Editing a minibinder against macrophage migration inhibitory factor

Our starting design was a 68-residue minibinder that laid its second helix across macrophage migration inhibitory factor from Osteoglossocephalai, with its first helix and loops adding contacts at the edges. Every structure and binding outcome here was computed, and none was measured.

The target: MPMFVVNTNVAKDSVPAELLSEATQELAKAMGKPQQYIAVQVVPDQMMMFGGKGDPCALCSLTSIGKISGAQNKQYSKLLMGLLNKHLGVSADRIYINFVDMDPANVAWNNSTFG

The starting binder: SPPTPRELYLEAQEALRRAEAAFKDGSISPEILQYYRDDVEFTRENYYAGLEEDEARAERGLPPLYGN

Backbone model:
């Protein structure tokens, strides 16, 4: 934890492998979390429409135990939308990111909850 | 503004203190306690690296990059 998930109508063959590693590295720096505890998933080839149009788009979530606030989320939005534009060609105005702050008791890893 | 490396380090220390209490009362595993310890280690390394970079920048007449 954190977890960053991207659902996109961009084709799998158009998703650079570097997107996963670059997102991991940038989130580790911005959130103060070791890379080994960050998960990033890109789900390509999805049937999607944004604003009634089928052009490239992305629906995302960034889920974390803490590190979610108005000020931090503005930083994350710039960072992540920049990466998605760079690697997928998706314009920021066709990206939604949900920021989800989790209670430690509601997240589990390695057969235990965090709280 | 986004939190500085110092602020991230202090937050990780506070989270570890809460995790130590949770471990003592059986709410979390030793592996989860280690997770919080690793967070402190990572943020400490980032904080001191930022201090070193800003000291080097000051010697070159440059403004701080991290502002710790």
């Amino acid at each position: 934890m954190p977890m960053f998930v991207v659902n996109t109508n961009v084709a799998k063959d158009s998703v650079p492998a570097e997107l996963l590693s670059e997102a991991t590295q940038e989130l580790a720096k911005a959130m103060g979390k070791p890379q080994q505890y960050i998960a990033v998933q890109v789900v390509p080839d999805q049937m999607m429409m944004f604003g009634g149009k089928g052009d490239p788009c992305a629906l995302c979530s960034l889920t974390s135990i803490g590190k979610i606030s108005g000020a931090q989320n503005k930083q994350y939005s710039k960072l992540l939308m920049g990466l998605l534009n760079k690697h997928l060609g998706v314009s920021a105005d066709r990206i939604y990111i949900n920021f989800v702050d989790m209670d430690p008791a509601n997240v589990a890893w390695n057969n235990s909850t965090f709280g | 503004s986004p939190p500085t490396p110092r602020e991230l380090y202090l937050e990780a220390q506070e989270a570890l203190r809460r995790a130590e209490a949770a471990f003592k009362d059986g709410s979390i595993s030793p592996e989860i306690l280690q997770y919080y310890r690793d967070d402190v280690e990572f943020t400490r390394e980032n904080y001191y690296a930022g201090l070193e970079e800003d000291e080097a920048r000051a010697e070159r007449g440059l403004p701080p990059l991290y502002g710790n």

Along the binder's second helix, Ile32 met target Trp109 and Phe114, while Tyr35 and Tyr36 hydrogen-bonded to the backbones of target Met1 and Phe114, respectively. Binder Asp38 hydrogen-bonded to target Tyr37, Asp39 formed a salt bridge with target Lys33, and Phe42 covered target Ala28, Gly32, Lys33 and Pro34. From the first helix, Glu11 paired with target Lys67.

Each mutant was made from the best binder so far, which we will call the incumbent.

In the Asp38→Glu mutant, the binder's predicted hold on the target was weaker. The aspartate had both touched and hydrogen-bonded to target Tyr37, whereas the mutant could not be placed reliably. Glutamate keeps the charge but adds a carbon, so reach may have mattered here.

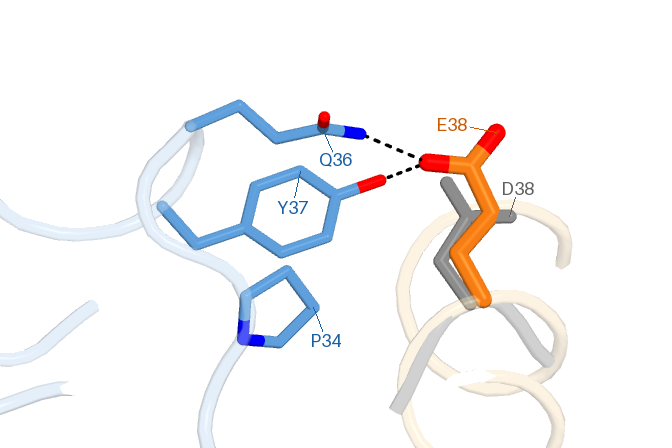
Asp38→Glu near target Pro34, Gln36 and Tyr37, with the old side chain gray, the new one orange and target residues blue. Here and below, any dashes link polar atoms that lie close in one sampled model; some don't hold up in repeat predictions, and the text doesn't count them.

For Asp39→Ser, the computed verdict was strongly beneficial, and this mutant became the incumbent. Serine gave up the salt bridge and only grazed target Gly32, Lys33 and Pro34. Meanwhile, binder Tyr35 gained contact and a hydrogen bond with that lysine, and binder Glu31 reached target Trp109. A carboxylate in a tight spot must shed water, which perhaps cost more than the salt bridge repaid.

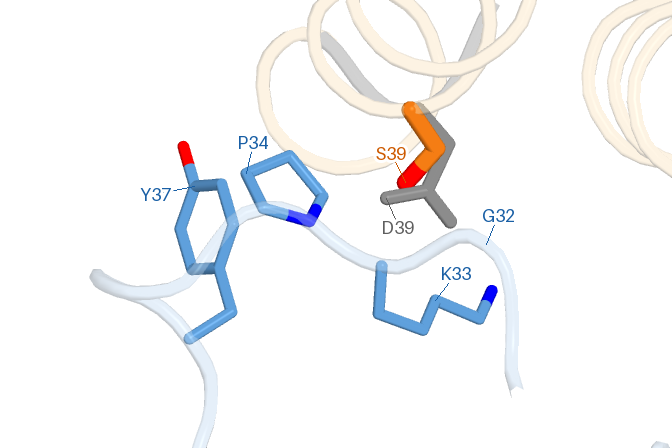
Asp39→Ser beside target Gly32, Lys33, Pro34 and Tyr37.

The predicted affinity of Ala15→Glu came out ahead of the incumbent's, and the edit was kept. On the first helix, alanine had made no lasting contact. Glutamate bridged to both target Lys33 and Lys67, suggesting that these lysines welcomed an acid approaching from this direction.

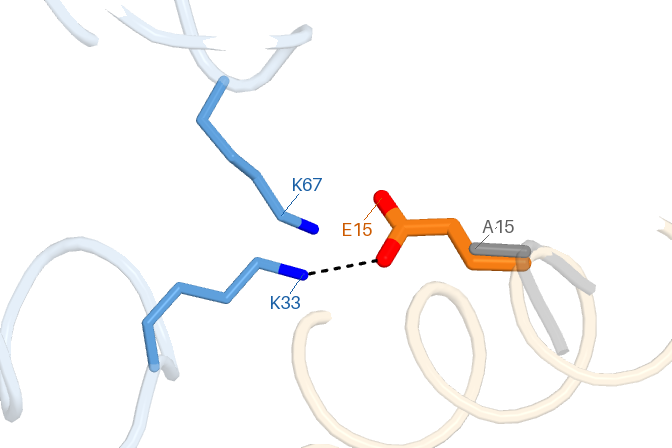
Ala15→Glu with target Lys33 and Lys67.

With Ile32→Pro, the modelled grip weakened. Isoleucine had rested against target Trp109, Thr113 and Phe114, while proline met Ser112 and Phe114. Losing the tryptophan's hydrophobic surface probably hurt, and proline may also have disturbed the helix.

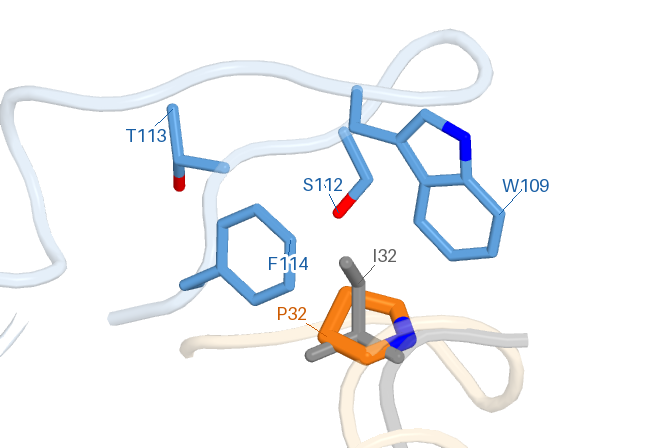
Ile32→Pro among target Trp109, Ser112, Thr113 and Phe114.

The prediction for Asp38→Ala was unfavorable. In the incumbent, the aspartate hydrogen-bonded to target Gln36 and Tyr37, but alanine merely brushed Pro34 and Tyr37. Since both lengthening and trimming it had done worse, this position seemed to need a short hydrogen-bond acceptor.

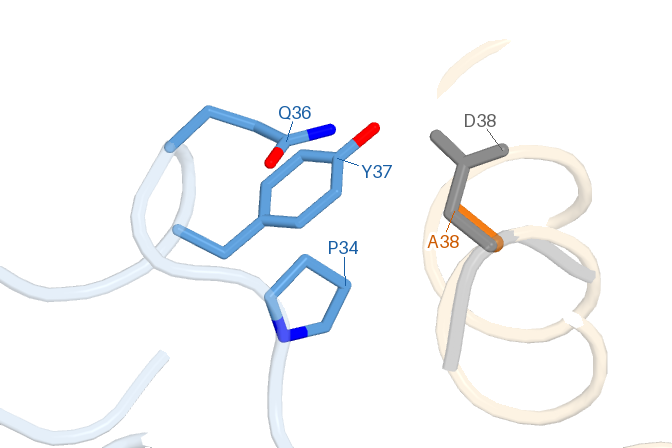
Asp38→Ala beside target Pro34, Gln36 and Tyr37.

Set against the incumbent, Pro3→Ala/Ile32→Val/Tyr35→Lys/Tyr36→Met fell far behind in predicted affinity. Binder Pro3 had touched target Gln72, Ile32 had met the target's aromatic patch at Trp109 and Phe114, and both tyrosines had bonded to the target backbone. The mutant yielded no trustworthy arrangement. Losing the tyrosines was a plausible cause, but the four edits could not be separated.

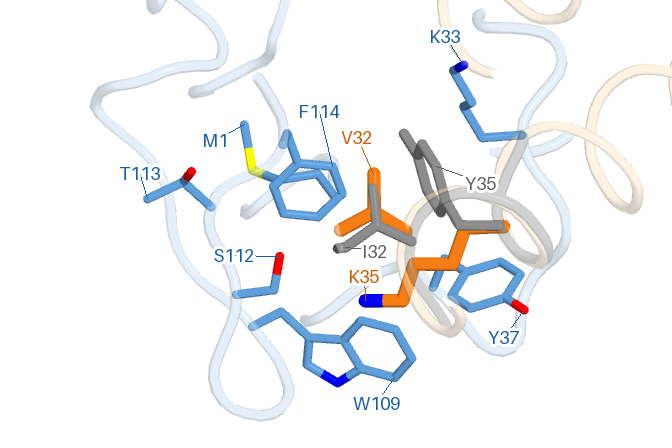
Tyr35→Lys and Ile32→Val, with the mutant overlaid on the earlier pose, near target Met1, Lys33, Tyr37, Trp109 and Phe114.

In the Glu15→Arg mutant, the expected hold was much weaker. The salt bridges to target Lys33 and Lys67 disappeared, and arginine only skimmed target Ile65 and Gly66. A positive charge near two lysines was presumably repelled, which fitted the earlier gain from glutamate.

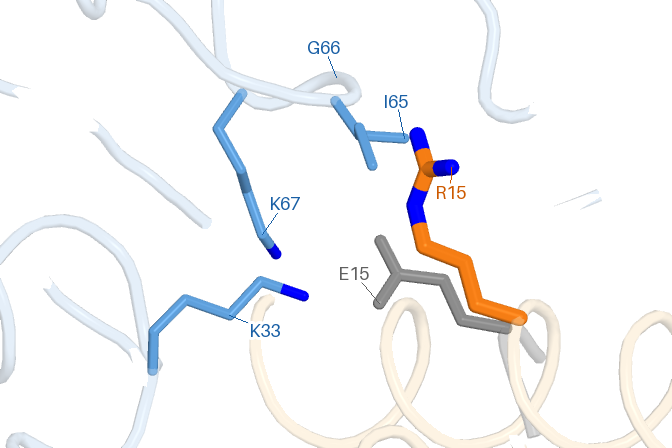
Glu15→Arg near target Lys33, Ile65, Gly66 and Lys67.

Leu8→Trp/Leu10→Glu/Phe42→Leu/Glu52→Ala was computed to be severely detrimental. On the first helix, position 8 traded target Lys67 for Met31. Leucine at 42 kept target Gly32, Lys33 and Pro34 but lost Ala28, while positions 10 and 52 stayed out of steady contact. Thinner coverage at 42 or extra bulk at 8 could have contributed, though neither was tested alone.

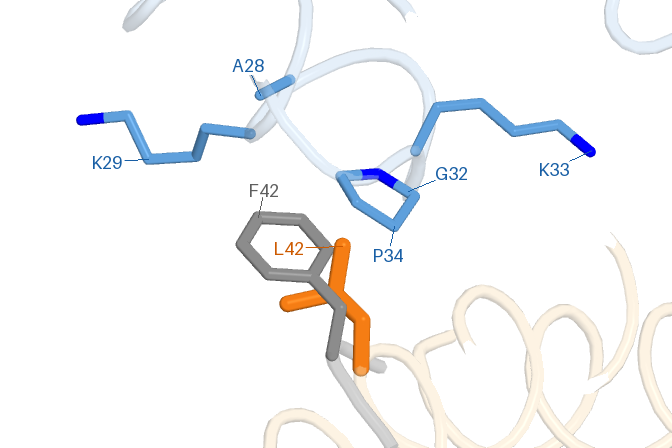
Phe42→Leu with target Ala28, Lys29, Gly32, Lys33 and Pro34.

The predicted affinity of Glu31→Pro came out about even, so the incumbent stayed. Both side chains lay against target Trp109 and Asn110. The charge was apparently dispensable, and proline is often tolerated near the start of a helix, where this residue sat.

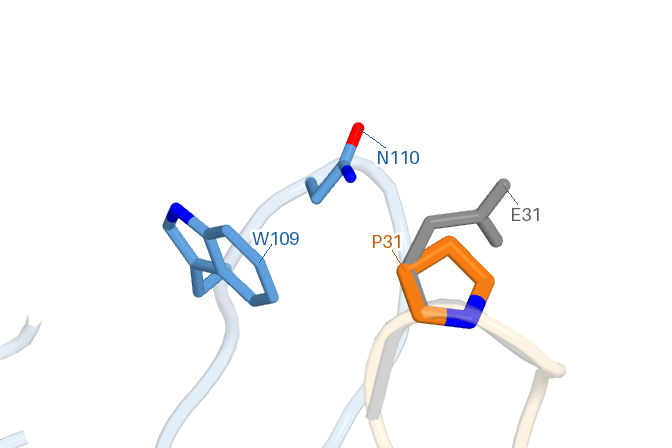
Glu31→Pro beside target Trp109 and Asn110.

With Ile32→Glu, the modelled hold was far weaker. Glutamate retained target Trp109, Thr113 and Phe114 and even added Ser112, although binder Ser29 lost its backbone hydrogen bond to that serine. Touching the same residues was evidently not enough, probably because a charge now lay against aromatic rings.

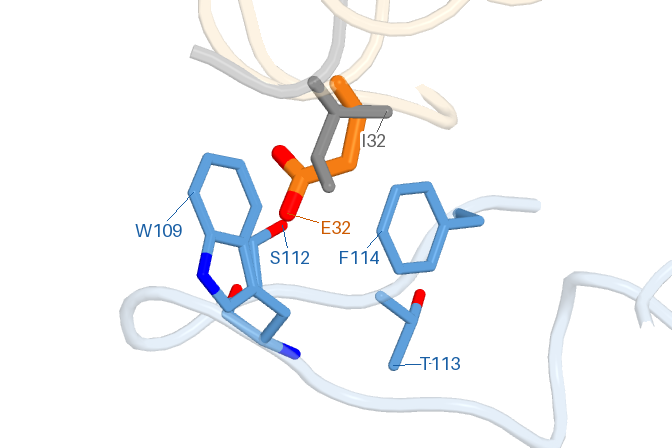
Ile32→Glu among target Trp109, Ser112, Thr113 and Phe114.

For Glu31→Pro/Ile32→Leu/Ala49→Glu/Leu65→Lys, the computed verdict was beneficial, and all four edits passed into a new incumbent. The binder shifted on the target. Position 31 moved from target Trp109 and Asn110 to Phe114, while position 32 kept target Phe114 and exchanged Trp109 and Thr113 for Ile65 and Pro104. Binder positions 49 and 65 made no persistent contact before or after.

Elsewhere, binder Ser29 gained a hydrogen bond to the backbone of target Phe114, and Ser39 gained one to target Lys33. In exchange, binder Pro3, Glu15 and Ile28 let go of target Gln72, Lys67 and Phe114, respectively. The new seating may have offered a better hydrophobic fit, but the credit belonged to the combination.

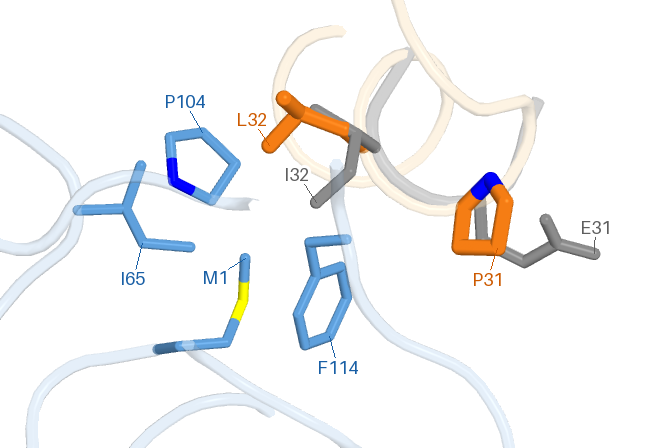
Ile32→Leu and Glu31→Pro, with the old binder overlaid on the new pose, near target Met1, Ile65, Pro104 and Phe114.

Against this incumbent, Pro31→Val came out roughly level in predicted affinity and was not kept. Valine added target Trp109 to the existing Phe114 contact, and binder Tyr35 also reached that phenylalanine. The extra contacts brought no clear gain, again suggesting a tolerant position.

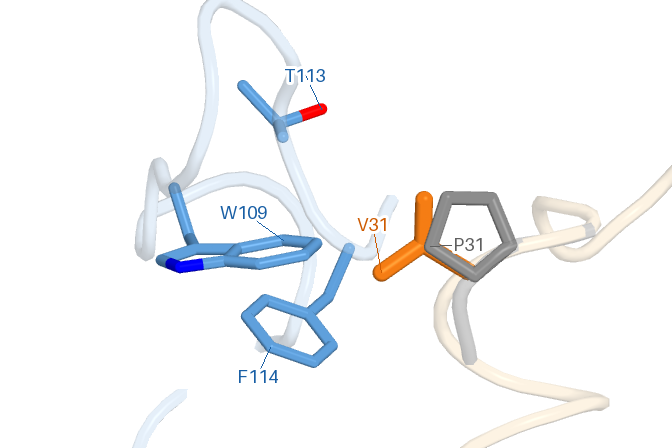
Pro31→Val beside target Trp109, Thr113 and Phe114.

In the Pro2→Ser/Glu11→Arg/Leu32→Tyr/Ser39→Glu mutant, the predicted hold was much weaker. Binder Pro2 had touched target Gln75, Glu11 had paired with target Lys67, Leu32 had occupied its hydrophobic patch, and Ser39 had bonded to target Lys33. Afterwards, the binder's placement was too uncertain to read. Charge reversal, a bulkier ring and an acid at 39 were all possible culprits.

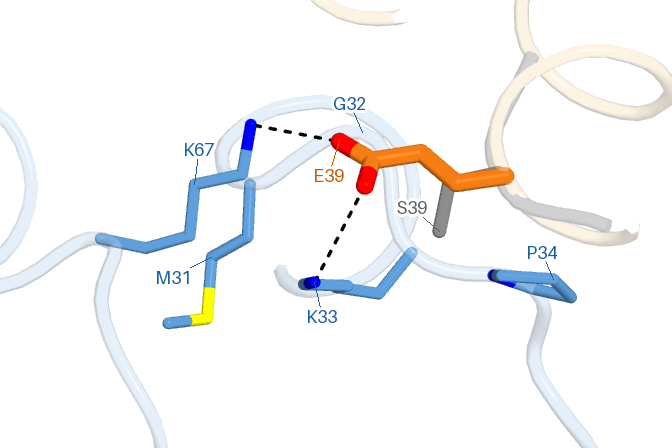
Ser39→Glu with target Met31, Gly32, Lys33, Pro34 and Lys67.

The prediction for Glu15→Ala/Leu32→Ile/Asp38→Ala/Glu49→Ala was strongly detrimental. Position 15 lost its salt bridge to target Lys33, position 38 still touched target Tyr37 but lost the hydrogen bond, and position 49 remained uninvolved. The binder shifted, returning Ile32 to target Trp109, Thr113 and Phe114 and breaking the bond from binder Ser29 to the target backbone. Alanine at 15 and at 38 had each been inferior in single comparisons, so both probably contributed.

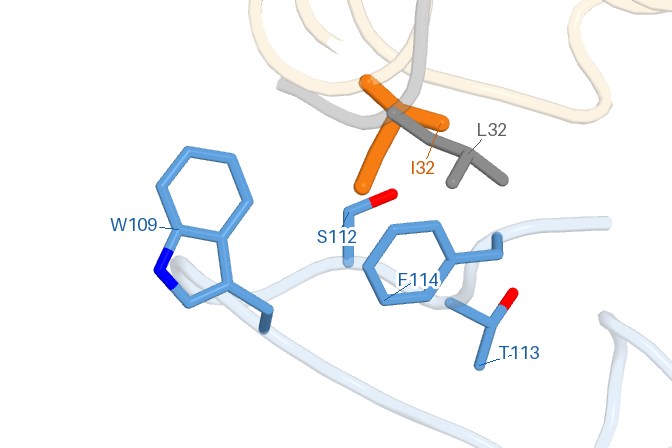
Leu32→Ile, with the old binder overlaid on the new pose, near target Trp109, Ser112, Thr113 and Phe114.

The computed affinity of Ser1→Met/Leu8→Gln/Tyr35→Glu/Phe42→Ile trailed the incumbent's by a wide margin. Position 1 lost a faint contact with target Gln75, while Gln8 gained hydrogen bonds to the backbone of target Lys29 and Ala30. Binder Glu35 kept the bond to target Met1 and paired with target Lys33, but binder Ser39 lost that lysine and Glu15 switched to target Lys67. Binder Ile42 missed target Ala28 and Gly32. The new polar contacts may not have repaid the loss of two aromatic rings.

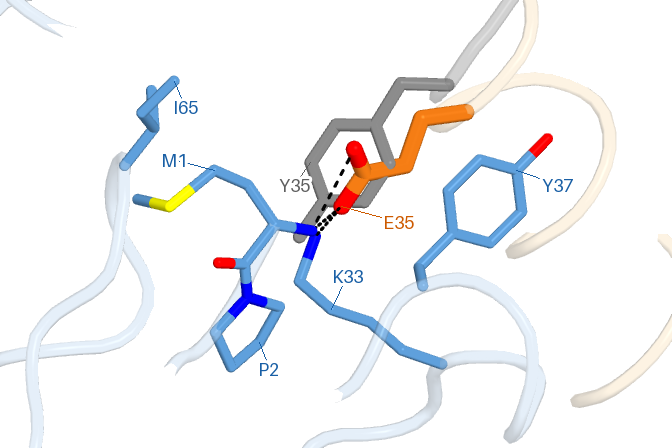
Tyr35→Glu among target Met1, Pro2, Lys33, Tyr37 and Ile65.

With Leu8→Met/Pro31→Glu/Leu32→Ile/Ser39→Asp, the modelled grip was far weaker. Position 8 remained marginal, and the binder shifted so that positions 31 and 32 again met target Trp109. Binder Asp39 formed a salt bridge with target Lys33, which lost its contacts with binder Glu15 and Tyr35. The acid may have displaced better partners, although the other edits could also have mattered.

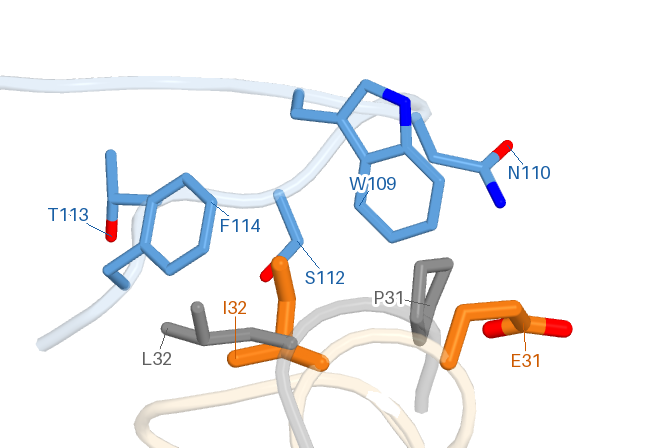
Leu32→Ile and Pro31→Glu, with the old binder overlaid on the new pose, near target Trp109, Asn110, Ser112, Thr113 and Phe114.

For Ser1→Gln/Glu7→Asp/Pro31→Glu/Ser39→Asp, the computed verdict was heavily detrimental. Position 1 still grazed target Gln75, position 7 had no regular partner, and position 31 stayed on target Phe114. Binder Asp39 replaced serine's hydrogen bond to target Lys33 with a salt bridge, and binder Glu15 lost its own, even as Tyr35 gained a hydrogen bond to that lysine. The earlier single edit at 39 made aspartate the likeliest cause.

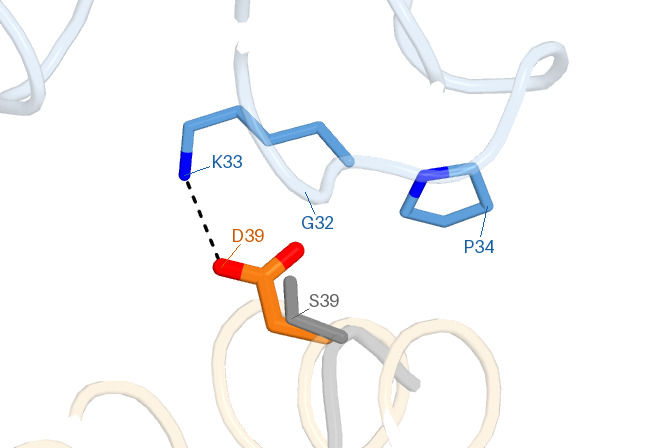
Ser39→Asp beside target Gly32, Lys33 and Pro34.

The best design overall therefore carried Ala15→Glu/Glu31→Pro/Ile32→Leu/Asp39→Ser/Ala49→Glu/Leu65→Lys. It was predicted to bind far better than the start, with a confidently modelled interface.

Its sequence: SPPTPRELYLEAQEELRRAEAAFKDGSISPPLLQYYRDSVEFTRENYYEGLEEDEARAERGLPPKYGN

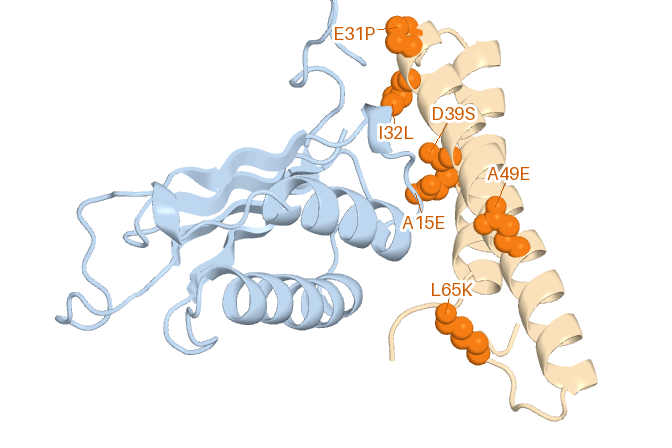
The whole final complex, with the target pale blue, the binder pale orange and side chains that differ from the start as orange spheres.

So what did this target want? Around target Lys33 and Lys67, the predictions favored glutamates on the binder's first helix, at 15 and apparently at 11, with a small, neutral serine at 39. Beside target Tyr37, they favored aspartate at binder position 38. At 32 they favored a branched hydrophobic side chain against target Phe114, with leucine in the best combination. Binder Tyr35 and Phe42 supplied aromatic contacts that looked worth preserving, although they were only changed alongside other edits. Binder Ser29 added a hydrogen bond to the target backbone, and position 31 accepted several side chains.

The predictions argued against an acid at binder position 39, arginine at 15, glutamate or proline at 32, and either lengthening or trimming the aspartate at 38. Above all, they favored careful placement of charge, since an acid reaching target Lys33 helped from one helix and hurt from the other.